# A minibinder against a YkgJ family cysteine cluster protein

Target, from Planctomycetota (possibly one domain of the protein): MDEVICKYRQLRADVDRQVDSLYAIHAQHIRCRQQCTDCCMNLTVWPVEFFAIVEDVRAAGIRPVFDEAALCGFLKDDLCQIYSFRPIICRTHGLPLVYLDDRGDEPRHCVIFCQKNFTAPEADAIEFGPDNTLDMEEANQSLARLHTAYLESGGPAGRDEQGRMALSRLIEFL

Starting binder: RLYGLTPRVTERDGELYLVARVRPDPDAERPLPFDVVYIVPVRDLAAAMAQIEEAAEEYAREYVEAQEAAQ

Structure prediction before any mutation:
């Protein structure tokens, strides 16, 4: 078992636990559910995440069919064919995620969530902080460090200009 | 304007922050897809508000540019 892939799965499990906590904390304000596809899109991911998903899908014996006409090609009847093995961003998208916006003169923290969430007037009083958000800036940094370690361990490089893999290429490795 | 801003001041650990939520205008032809809550420390309230207004305008501008590029 590749040590770096194991560490990626540990990061993914930690993200899932935080996601479960956010759904519980914000139950009255979150409308996200499995059949909601508003945030679905064709993605690129780091090779460490890509090949971890390849392994998971192979082990599950799933043969997804990619639809190039859909917003995300892995959707079938508004359900993700690889739902259990989604990239980290797909698990978090739409929830209150913390980013650092470093454009301009000074960096600033922001919390980003789907416009369909937190719509009640009571939501305006929520104080977003570490106990009720997911730090996506930190999660992305952890993924990038795992990708660097993956390459150093002899893992394949990504195929685009940024060193990433289009997730759609998953079907080429099944 | 593609959004409204709802600013307020809050205190955390003895420090003041300006917190402002960008709310998409639902009647816009191409509404922004995400709400953004900006959180900036307050040393000068006018400067903090200007910083948030600039960030919100940049978000809206980038979205419009991306939509036009996709056409």

The binder's third strand paired with the target's backbone at His109, Val111 and Phe113. Its first two strands faced the target's acidic Asp124 and Glu127, and its helix lay against target Arg103 and Arg108. No binder was made or tested; all structures and binding effects were predicted.

## The paired strand and its neighbours

Due to Val37Glu/Val40Ala, the predicted interaction was essentially undisturbed. Glu37 kept the backbone hydrogen bond to target Val111 but lost valine's packing against target Phe113 and Phe128, while Ala40 scarcely reached target Arg108. New salt bridges elsewhere may have compensated. The starting design remained the parent, the best design so far.

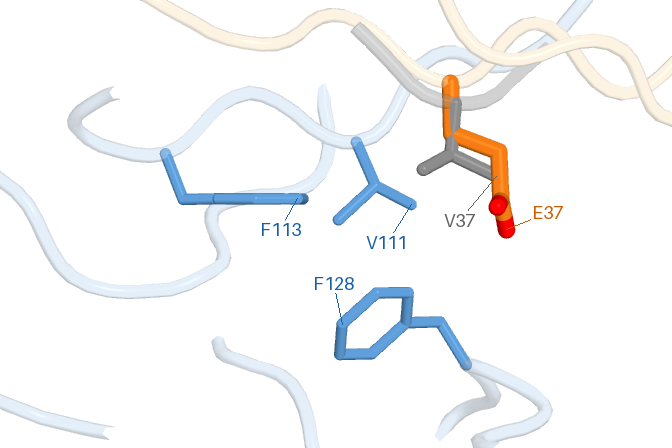
Val37Glu near target Val111, Phe113 and Phe128, with the old side chain gray, the new one orange and target residues blue. These views use one predicted model apiece and draw its polar contacts as dashes; a bond that most other predictions lack is treated as absent in the text.

The likely effect of Leu32Val/Phe34Trp/Val37Ala was much weaker predicted binding. Phe34 had nestled among target Cys39, His93, Ile112, Phe113 and Cys114; the bulkier tryptophan traded His93 for Gly94 and may have fitted poorly. Ala37 lost its packing against the target's phenylalanines, while loop residue Val32 gained a backbone hydrogen bond to target Gln115.

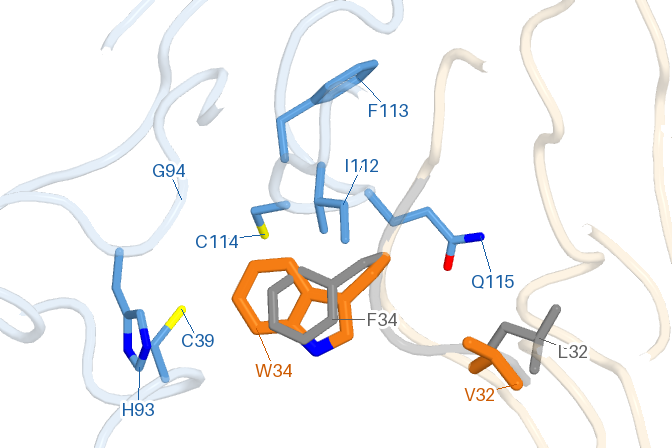
Phe34Trp and Leu32Val with target Cys39, His93, Gly94 and Ile112 through Gln115.

With Gly4Ser/Arg23Gln, binding was expected to increase, and this candidate became the parent. Position 4, on the first strand, made no steady target contact, and Gln23, on the second, gave up a salt bridge to target Asp124. Binder Arg43 and Gln51 newly engaged target Glu106, but contacts at the mutated positions did not explain the gain.

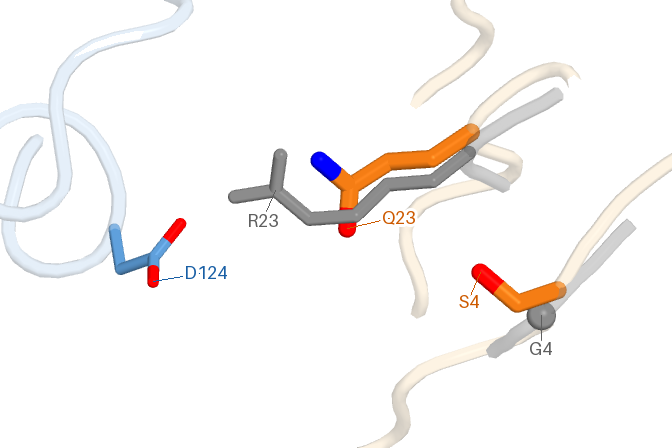
Arg23Gln and Gly4Ser, shown with target Asp124.

Due to Arg21Met/Asp35Tyr/Ala55Gly, the modelled interaction was severely undermined. On the second strand, Met21 lost arginine's contacts with target Phe113, Phe118 and Asp124. Tyr35 kept aspartate's contacts with a much larger side chain, and Gly55, still at the fringe of the interface, may have loosened the helix. Their separate costs were unresolved.

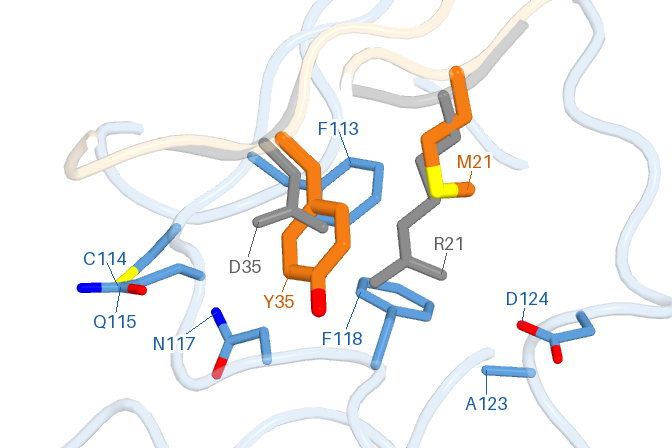
Asp35Tyr and Arg21Met near target Phe113, Gln115, Phe118 and Asp124.

The predicted effect of Asp35Ser alone was stronger binding, and the mutation was carried forward. Serine preserved this third-strand position's backbone hydrogen bond and packing with target Phe113, but no longer leaned on target Gln115. Since no contact was added, a small, neutral side chain may simply have been easier to accommodate than a charged one.

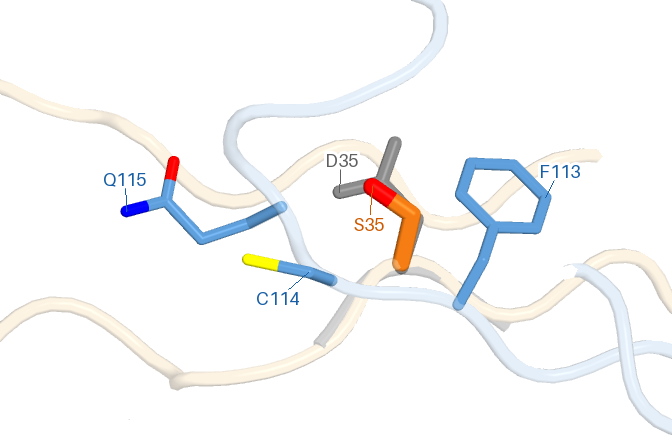
Asp35Ser beside target Phe113, Cys114 and Gln115.

For Pro33Ser/Ser35His, binding was expected to decrease relative to the new parent. Ser33 kept the loop's backbone hydrogen bond to target Gln115, and His35 added bonds to the target backbone at Gln115 and Asn117. Losing proline's rigidity or enlarging residue 35 may have outweighed these additions.

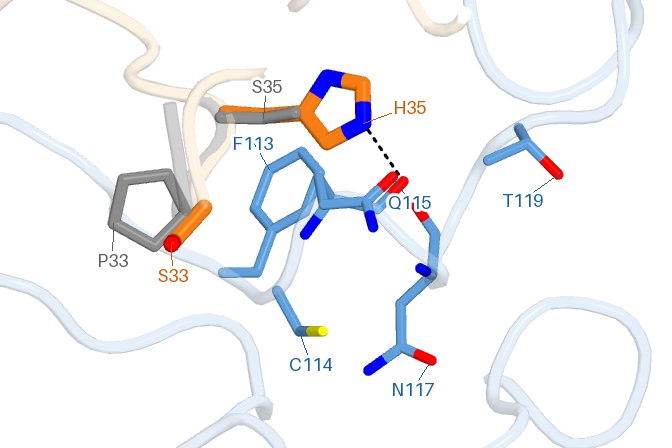
Ser35His and Pro33Ser near target Phe113, Gln115 and Asn117.

## The acidic patch around target Asp124 and Glu127

Due to Gln23Arg/Arg30Tyr/Ile52Val, the predicted interaction was reinforced, and all three mutations entered the parent. Gln23 had only brushed target Gln115, whereas arginine regained the salt bridge to target Asp124 and hydrogen-bonded to the target backbone at Thr119 and Ala120. Loop position 30 and helix position 52 had no steady target contact before or after. Arg23 was thus a plausible contributor, though it was not isolated.

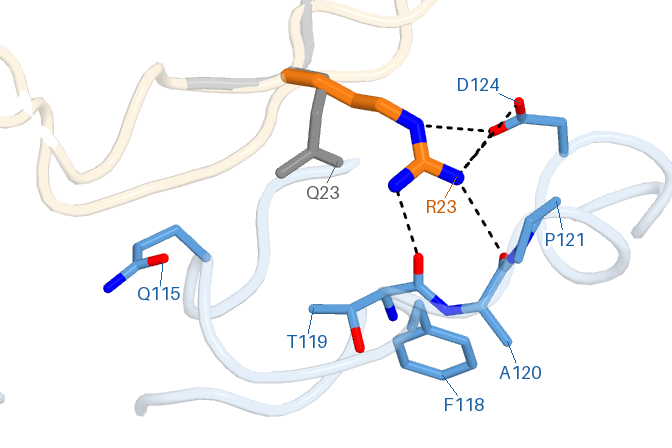
Gln23Arg with target Gln115, Thr119, Ala120 and Asp124.

The expected effect of Arg12Ala was neither stronger nor weaker binding, so the parent was retained. Alanine removed a salt bridge to target Glu127 and a hydrogen bond to the backbone of target Phe128. These first-strand contacts seemed dispensable, perhaps because binder Arg8 and Thr10 also engaged that glutamate.

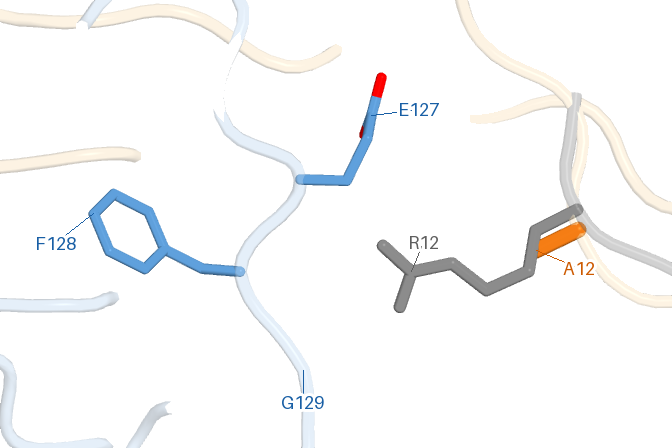
Arg12Ala beside target Glu127, Phe128 and Gly129.

With Arg8Leu/Leu32Tyr, binding was expected to fall far below the parent's. First-strand Arg8 had paired its charge with target Glu127 and donated hydrogen bonds to the target backbone at Asp124 and Ile126; leucine could do neither. Residue 32 still only grazed target Gln115, suggesting that position 8 was the larger cost, although binder Arg23 also lost its bonds to the target backbone.

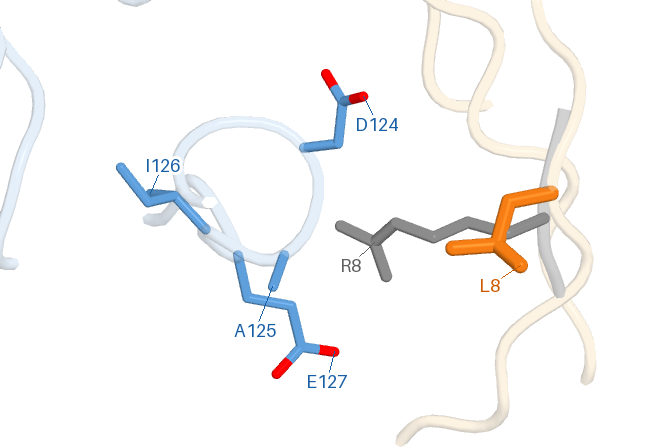
Arg8Leu facing target Asp124 through Glu127.

Due to Arg8Tyr/Thr10Ile/Glu62Phe, the computed interaction was undermined. Tyr8 merely skimmed target Ile126, Ile10 rested against target Glu127 without threonine's hydrogen bond, and Phe62 lost the helix's salt bridge to target Arg103. Each mutation removed a polar partner for a charged target residue, which probably accounted for the decline.

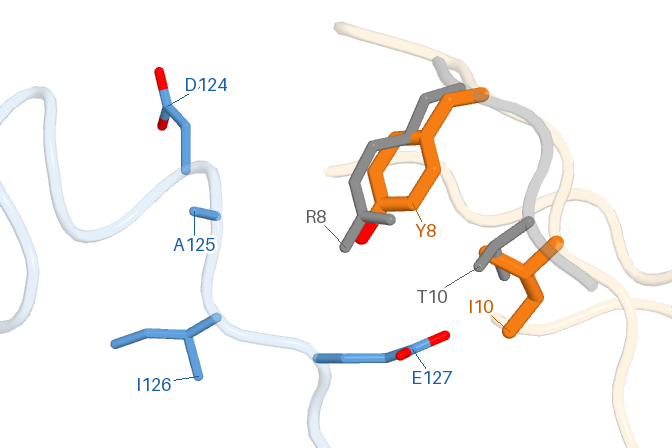
Arg8Tyr and Thr10Ile facing target Asp124 through Glu127.

## The binder's loop and sheet

The predicted effect of Arg23Gln/Pro33Leu/Ala55Gly was weaker binding. Gln23 lost arginine's bonds to target Thr119, Ala120 and Asp124. Leu33 kept the backbone bond to target Gln115 and Gly55 stayed marginal to target Arg108, but both could have added flexibility. Arg23Gln had earlier been part of a favorable pair, so its own effect remained uncertain.

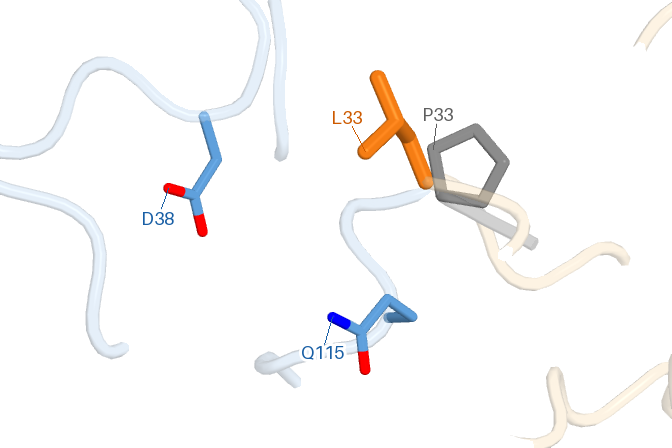
Pro33Leu near target Asp38 and Gln115.

For Phe34His/Ser35Asp, binding was expected to drop relative to the parent. The more polar His34 gained a hydrogen bond to target His93 but lost packing against target Cys39 and Cys114. Asp35 kept serine's contacts with target Phe113, yet reversed a mutation that had helped on its own. Both changes may have contributed.

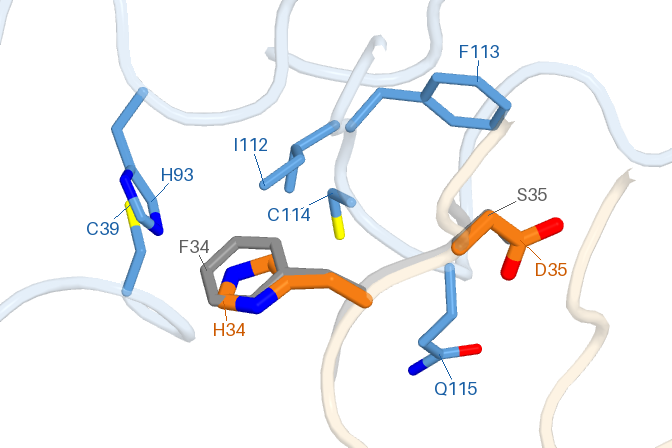
Phe34His and Ser35Asp with target Cys39, His93 and Ile112 through Gln115.

Due to Thr10Asp/Arg23Val/Ile39Tyr, the predicted interaction was weakened. Asp10 replaced a hydrogen bond to target Glu127 with a nearby like charge, binder Arg8 lost its salt bridge to that residue, and Val23 made none of arginine's contacts. Third-strand Tyr39 kept its backbone pairing with target His109 and newly reached target Val111 and Phe128, apparently without offsetting the losses.

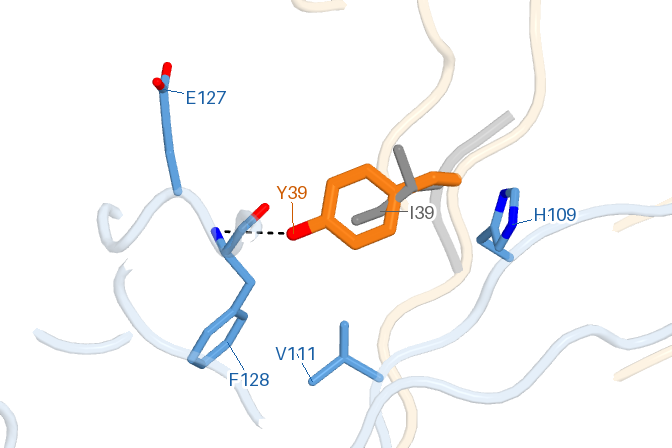
Ile39Tyr among target His109, Val111, Glu127 and Phe128.

## The binder's helix and second strand

The likely effect of Arg21Ile/Ala55Ser/Glu58Asp was little change in modelled binding, and the parent was kept. Ile21 exchanged arginine's contacts for simple packing against target Asp124. On the helix, Ser55 gained hydrogen bonds to target Asp101 and Arg108, and Asp58 formed a salt bridge with target Arg103. Either these compensated, or Arg21 mattered less than its contacts suggested.

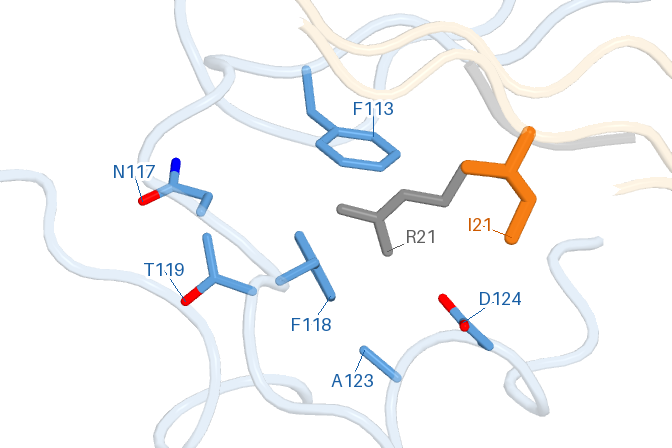
Arg21Ile near target Phe113, Phe118 and Asp124.

With Leu32Phe/Ala47Glu/Ala55Asp, binding was expected to decrease. Asp55 formed a salt bridge with target Arg108, which alanine had hardly reached, while residue 32 stayed peripheral and helix residue 47 made no steady contact. The cost may have been indirect: binder Val40 lost its packing against target Arg108, and binder Arg23 its bonds to target Thr119 and Ala120.

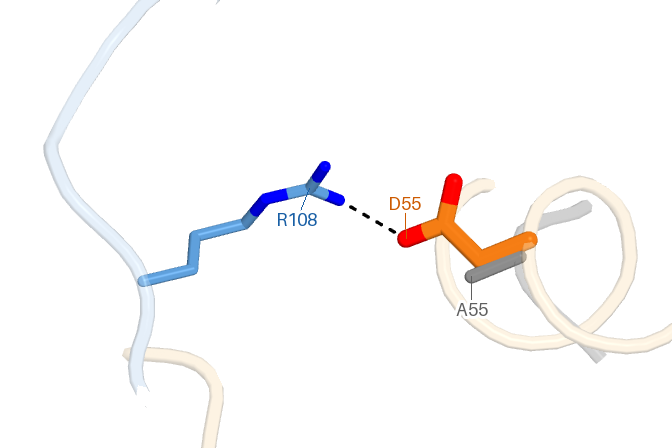
Ala55Asp beside target Arg108.

## The whole interface

The best design was the Gln23Arg/Arg30Tyr/Ile52Val candidate, which differed from the start by Gly4Ser/Arg30Tyr/Asp35Ser/Ile52Val. Its predicted binding was far better than the starting binder's, and its interface was modelled with confidence.

Final binder: RLYSLTPRVTERDGELYLVARVRPDPDAEYPLPFSVVYIVPVRDLAAAMAQVEEAAEEYAREYVEAQEAAQ

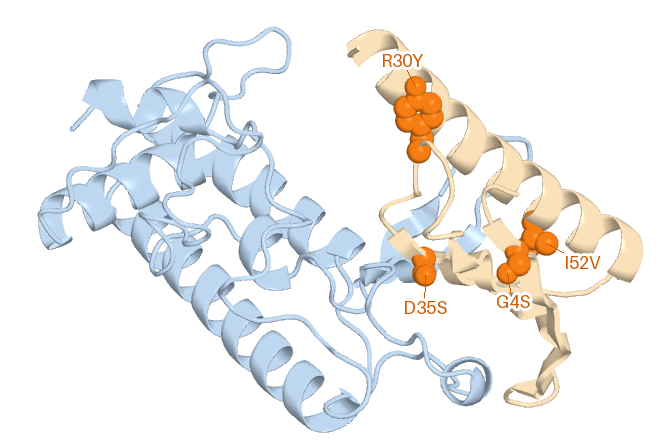
The final complex, with the target pale blue, the binder pale orange and side chains that differ from the start as orange spheres.

The predictions favored a binder strand paired with the target backbone through positions 35, 37 and 39, carrying phenylalanine at 34 for nonpolar packing and a small, neutral serine at 35. Facing the target's acidic patch, they favored arginine at 8, a hydrogen-bonding threonine at 10 and, less certainly, arginine at 23. Binder Arg12 was dispensable, and positions 21 and 37 tolerated change in some combinations.

Mostly on the evidence of combined mutations, the predictions favored keeping binder Pro33 and Glu62, and avoiding uncharged replacements at 8, a negative charge at 10, tryptophan or histidine at 34, bulky or acidic residues at 35, and glycine or aspartate at 55.